# A nanobody against the ribonuclease VapC

A lone tryptophan stands out among the leucines and alanines of this largely helical site on VapC, a ribonuclease from Rhodobacterales. All structures and outcomes here were computed, so every statement about binding is a prediction from a modelled interface, never a measurement.

Target sequence: MIILDTNVLSALRRTERAPQVARWLAAQEDAALRITSITIGEIERGIAMQERRDPQFAADLRQWIDRTMLLFGARILPFGADEARIWGRLSARLGHDGADLMIAACALSHDAVIATRNIADFAPTGARLVDPFAAVP

Starting nanobody: QVQLVESGGGLVQAGGTLKLSCAASGSISDNDRVAWYRQAPGKQRELVASILLLGIIVYADSVKGRFTISKDNAENTLYLRMNSLKPEDTAVYYCKAGILRGLRDYNYWGQGTQVTVSS

Folding the sequences together gives this model.
Amino acid sequence: MIILDTNVLSALRRTERAPQVARWLAAQEDAALRITSITIGEIERGIAMQERRDPQFAADLRQWIDRTMLLFGARILPFGADEARIWGRLSARLGHDGADLMIAACALSHDAVIATRNIADFAPTGARLVDPFAAVP
Amino acid sequence: QVQLVESGGGLVQAGGTLKLSCAASGSISDNDRVAWYRQAPGKQRELVASILLLGIIVYADSVKGRFTISKDNAENTLYLRMNSLKPEDTAVYYCKAGILRGLRDYNYWGQGTQVTVSS
């Protein structure tokens, strides 16, 4: 089970800018891939912030996230009570309450690997990590 | 069960063009992973091109800019257009479909079609 963080999922929209992420994805099993409901929320927030500045771009992002949600279906991990308890312990230990800790809580709850560019942000959580942007063939 | 049948292989001179087809007996959706692989004599089977989730397209470095993968869901057919063919492209070419049903991947392979590029 591999959870794509928000930056990795967003890179899949524009893979010409990060072709190594597309190659990494080609090596994965689709059934092993997950996204969290937290990532859906982060993308939705980004769309809402763009609606007045660039309504066409916001509309394009909305079409893309709608398609992404349909594709992932049951592979979208909820943030439930078990994850909330892990998040609370992480937040107390690490001294903040950011969305990365909620994603890490989902990963720890499921013993999943997080695919992320932000290795340093996730490393203190103890979650297992992989960086699809690293130059690994 | 999905059956995959490749066609369009053959003998071609270096610099030539071929178009491979892969006909599927069952439905292939926009959400299914499709790919072309090849195997040269004495070598391991390698990925040539794939259409991944979200329509992301990946090519092997050795074919990028020369080969084009496409699919036609209405015809249940996968294509590989091969331009500027080189002797190094000589191989048996296989199509693959990865069908995701629930939380499981189901992989189907064709029997292959020979491509031979003469100098």

Numbering is sequential along each chain, not an antibody scheme. Initially, the nanobody's CDR2 lay against the target's helices, CDR1 touched target L71 and the stretch from L25 to D30, and CDR3 met loop residue R75 and the region around D30 and A31. Each mutant was built on the best design so far and compared with it.

## L53M

Modelled with the target, the L53M variant was seemingly a stronger binder. This CDR2 residue kept its contact with target L25 but traded L71 for F72, while binder L100 picked up target D30. Methionine's longer, flexible chain probably fitted this hydrophobic patch better. The replacement was carried forward.

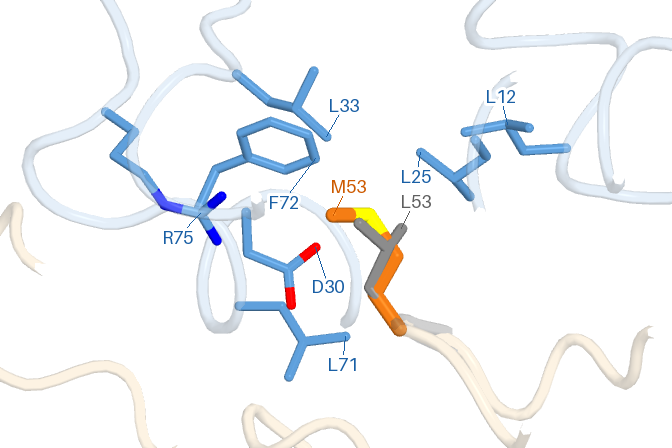
L53M near target L25, L71 and F72, with the old side chain gray, the new one orange and target residues blue. These views use one predicted model apiece and draw its polar contacts as dashes; the text follows the consensus of the predictions, so the two can differ.

## L54F+N107H

With L54F+N107H, the modelled complex seemed more tightly bound. In CDR2, leucine had touched only target L71, whereas phenylalanine also reached L9, L12, T68 and the tryptophan, W64. In CDR3, previously idle position 107 gained a hydrogen bond to target E29, though binder L100 lost D30. Either the added burial or the new bond could have helped, and both replacements stayed.

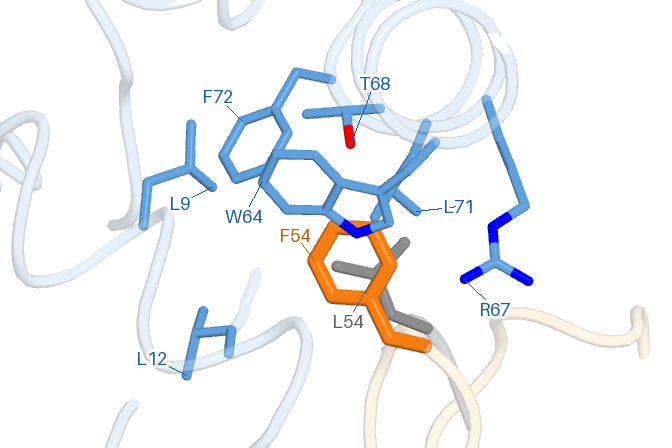
L54F among target L9, L12, W64, T68 and L71.

## V58A+D105Y

The predicted interface after V58A+D105Y was far less stable. No reliable pose emerged. Binder V58 had covered target A22 and A26, and D105 had hydrogen-bonded to the backbone of target D30 and A31. Lost packing or a bulky ring could have been responsible.

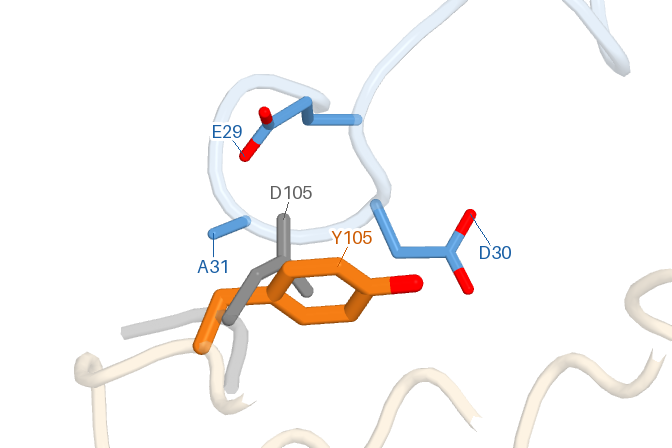
D105Y beside target E29, D30 and A31.

## R33H+L100F

For predicted binding, R33H+L100F was severely detrimental. The nanobody could not be placed confidently. Its CDR1 arginine had hydrogen-bonded to the backbone of target L25, A26 and Q28 and formed a salt bridge with D30, a network histidine is probably too short to reproduce. Binder L100 had packed against target A31 and R75, and its replacement may also have mattered.

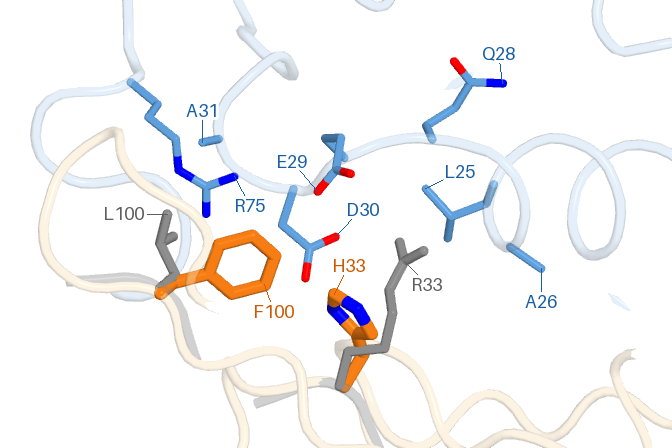
R33H+L100F laid onto the earlier design's pose, near target L25, A26, Q28, D30, A31 and R75.

## L52F+F54H+L100I+D105H

The L52F+F54H+L100I+D105H variant was predicted to bind much more weakly. Binder F52 retained target L25 and A26, but H54 lost L9, L12 and L71 while hydrogen-bonding to T68. In CDR3, I100 traded target A31 and R75 for D30, and H105 kept its backbone bond to A31 but not D30. Lost hydrophobic packing was a plausible cause, though no replacement was isolated.

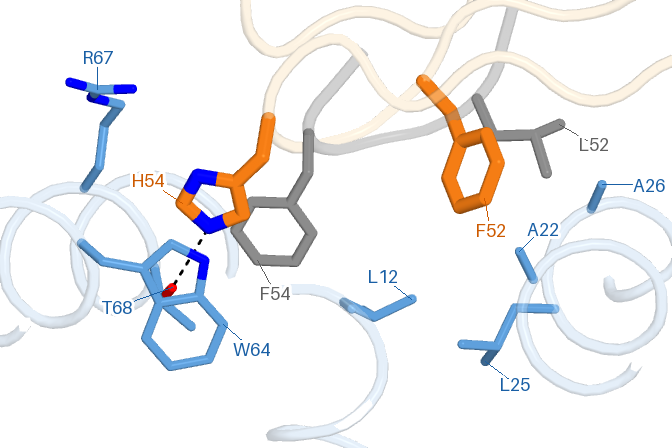
F54H and L52F near target L25, A26, W64, R67 and T68.

## L52F+V58W+L103M+D105T

With L52F+V58W+L103M+D105T, the computed complex seemed far looser. Binder F52 and M103 kept their predecessors' partners, and W58 exchanged target A22 for R23. The clearest loss was at T105, which merely grazed target E29, D30 and A31, without aspartate's backbone hydrogen bonds.

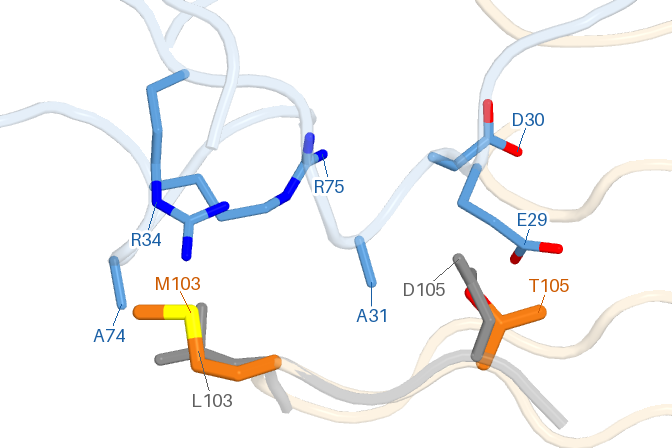
D105T and L103M near target E29, D30, A31, A74 and R75.

## S29A+N31D+R104K+D105N

The modelled interface after S29A+N31D+R104K+D105N was plausibly more stable. Binder D31 added a salt bridge to target R67 while staying against L71. N105 removed a negative charge beside target E29 and D30, hydrogen-bonded to E29 and kept the bond to A31's backbone. Binder positions 29 and 104 still made little or no contact, and F54 lost target L9. Better charge matching was the likeliest explanation, and all four replacements were kept.

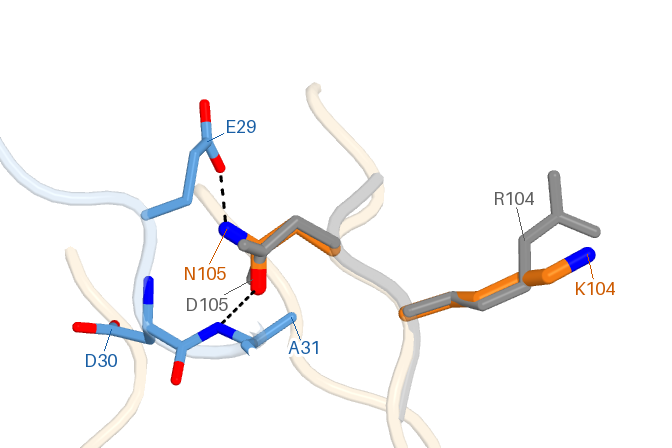
D105N and R104K beside target E29, D30 and A31.

## R33W

R33W was predicted to be highly detrimental to binding. This replacement alone left no trustworthy pose. Tryptophan has neither arginine's charge for target D30 nor its array of donors for the backbone carbonyls, which suggested that bulk could not substitute for that chemistry.

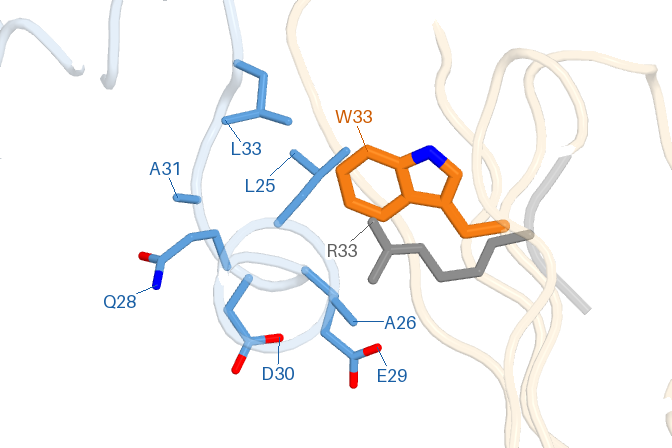
R33W near target L25, A26, Q28 and D30.

## I56T+Y59E

In the model, the I56T+Y59E variant was a much weaker binder. CDR2's isoleucine had packed against target L12, T15 and A22. Threonine gained a hydrogen bond to T15 but lost L12, and binder R33 stopped packing on target A26. Position 59 had no persistent contact either way, so lost burial at 56 seemed the more direct explanation.

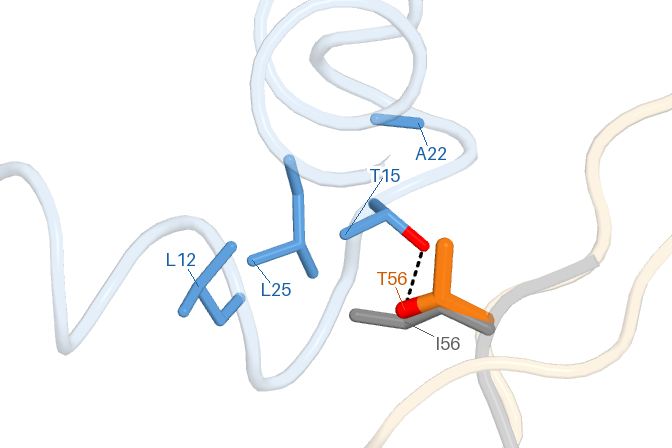
I56T near target L12, T15 and A22.

## F54Y+L100N

With F54Y+L100N, the modelled complex seemed more loosely bound. Tyrosine kept target L12, W64 and L71, added R67 and hydrogen-bonded to T68. Asparagine gave up leucine's packing on target A31 and R75, only brushing D30 and R75, and binder N105 lost its bond to the target backbone.

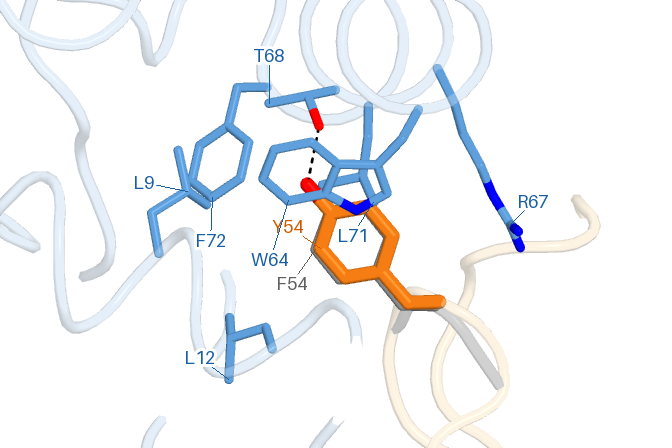
F54Y among target L12, W64, R67, T68 and L71.

## F54Y+L100V

The computed interface after F54Y+L100V was about as stable as before. Tyrosine made the same contacts as in the previous mutant, but valine packed against target D30, A31 and R75. Since the two mutants differed only at binder position 100, asparagine accounted for the gap, probably by losing nonpolar contact. Neither replacement was kept.

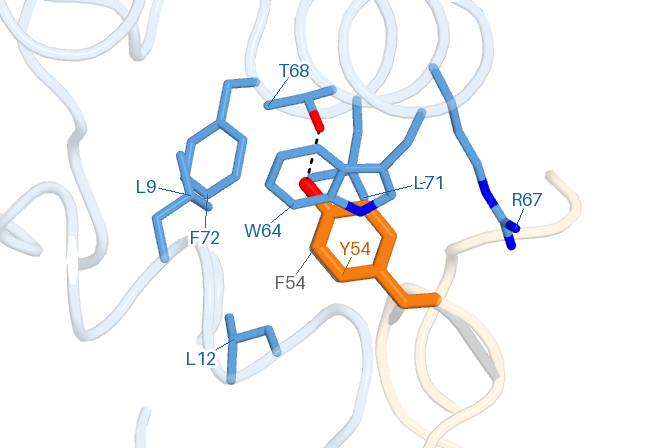
F54Y beside target W64, R67 and T68.

## G98S+K104R

For predicted binding, G98S+K104R was neutral. In CDR3, neither glycine nor serine at 98 engaged the target, and arginine at 104 only skimmed target A31, as lysine had. Binder M53 gained contact with target D30, to no evident benefit, and the best design so far stood.

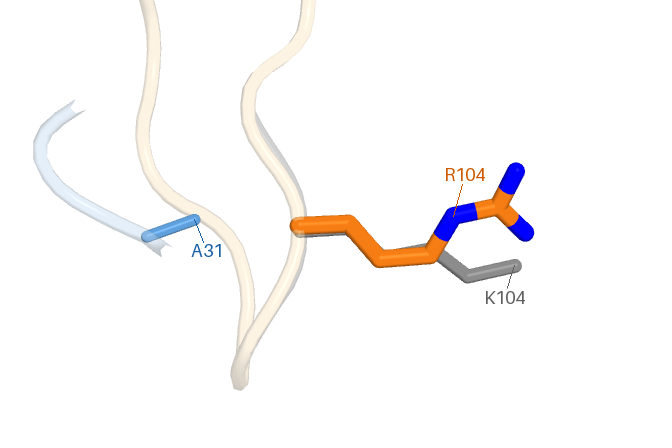
K104R near target A31.

## R33L

The R33L variant was seemingly a far weaker binder in the model. It yielded no dependable pose. Leucine's side chain can neither donate hydrogen bonds to the target backbone nor pair with D30, again pointing to arginine's polar tip.

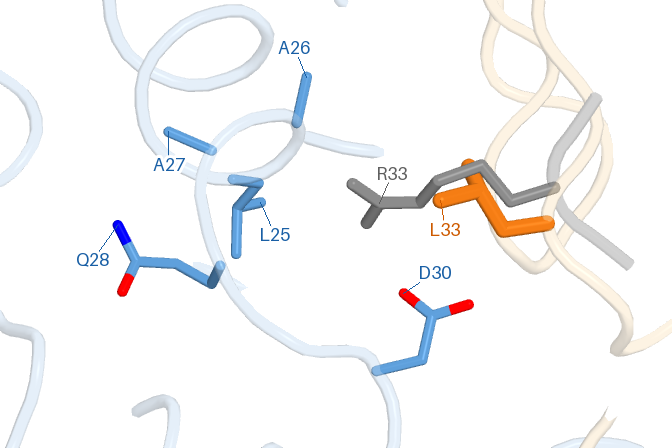
R33L near target L25, A26, Q28 and D30.

## R33Y+L52W

With R33Y+L52W, the complex was predicted to be much more loosely bound. Its pose was unresolved. Tryptophan may have crowded target L25 and A26, where binder L52 had packed, but the loss of arginine could have sufficed, as it had before.

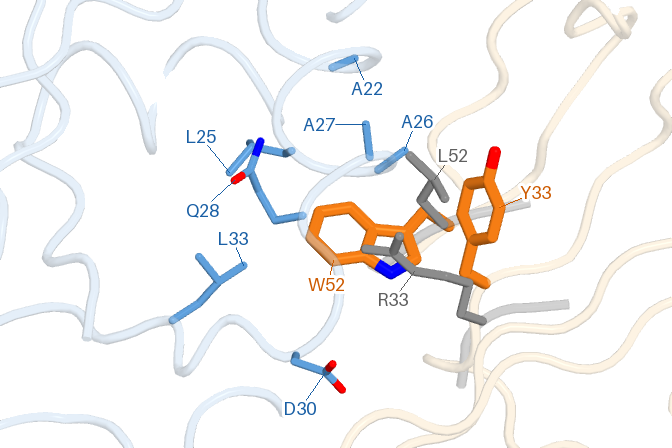
R33Y+L52W near target A22, L25, A26, Q28 and D30.

## F54L+L100Q

The modelled interface after F54L+L100Q was far less stable. Back at leucine, binder position 54 lost target L12, W64 and T68, touching only R67 and L71. Q100 preserved packing on target A31 and R75 and added a hydrogen bond to R75, though binder L103 lost target A74. Losing the aromatic ring looked the more likely cause.

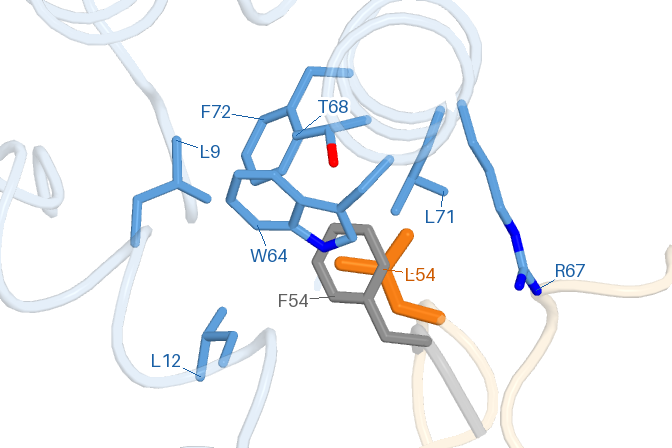
F54L among target L12, W64, R67, T68 and L71.

## I56T+L103V

I56T+L103V was strongly detrimental to predicted binding. Threonine again bonded to target T15 while losing L12. In CDR3, leucine had packed on target A74 and R75, but the shorter valine only grazed A31, R34 and R75. Binder M53 also lost target F72, so hydrophobic contact thinned in both loops.

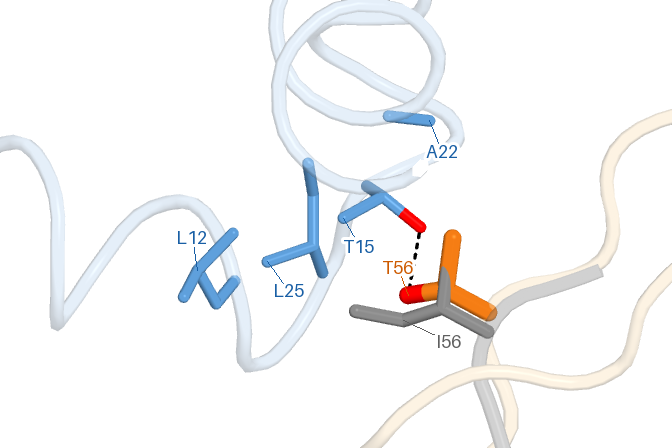
I56T beside target L12, T15, A22 and L25.

## L103I+N105T

Modelled in complex, the L103I+N105T variant was seemingly a weaker binder. Isoleucine, like valine, lost the packing on target A74 and R75, and threonine lost the hydrogen bonds to target E29 and the A31 backbone. Both new side chains branch near the main chain and may have lacked the reach. Neither was kept.

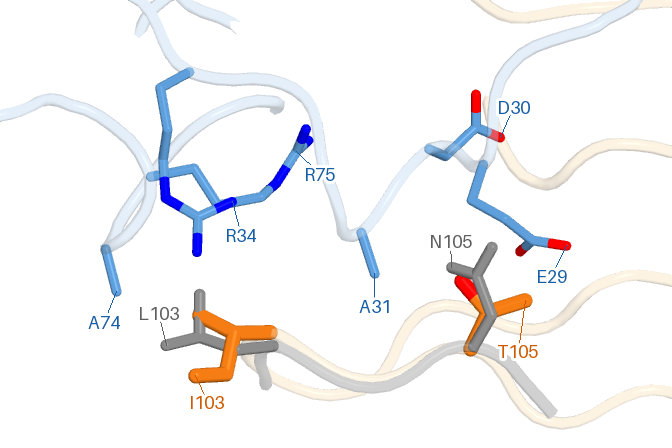
N105T and L103I near target E29, D30, A31, A74 and R75.

## The final design

The best design overall carried S29A+N31D+L53M+L54F+R104K+D105N+N107H. It had a confidently modelled interface and was predicted to bind far better than the starting nanobody.

Final sequence: QVQLVESGGGLVQAGGTLKLSCAASGSIADDDRVAWYRQAPGKQRELVASILMFGIIVYADSVKGRFTISKDNAENTLYLRMNSLKPEDTAVYYCKAGILRGLKNYHYWGQGTQVTVSS

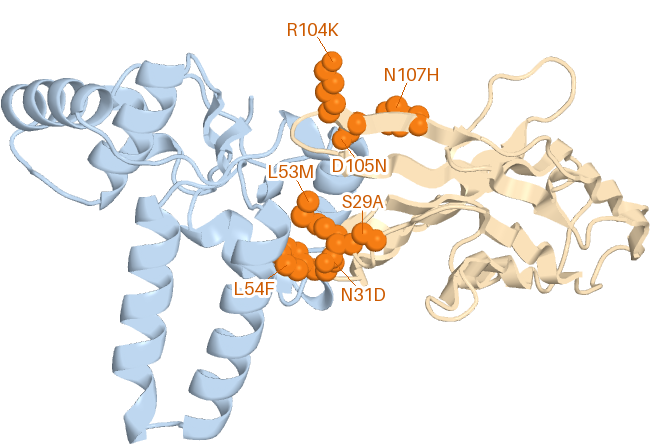
The whole final complex, with the target pale blue, the binder pale orange and side chains that differ from the start as orange spheres.

## What this target wants from a binder

The predictions favored arginine at binder position 33, meeting target D30 and the backbone of L25, A26 and Q28. Every mutant that replaced it lost a reliable pose.

On the hydrophobic helices, they favored methionine at binder 53 and a large aromatic at 54 against target L12, W64 and L71. Phenylalanine served there, and tyrosine appeared tolerable. Binder L52, I56 and V58 completed this surface, although each was only ever changed alongside other positions.

In CDR3, the models preferred leucine or valine at 100 and leucine at 103, beside target R75. Around the edge, they favored aspartate at binder 31 for target R67, and hydrogen-bonding asparagine at 105 and histidine at 107 for target E29, though these gains came in combinations.

The predictions argued against shortening the side chains at binder 103 and 105 or branching them near the backbone, and probably against a negative charge beside target E29 and D30. They also discouraged trading hydrophobic packing for a hydrogen bond, as histidine at binder 54 and threonine at 56 did.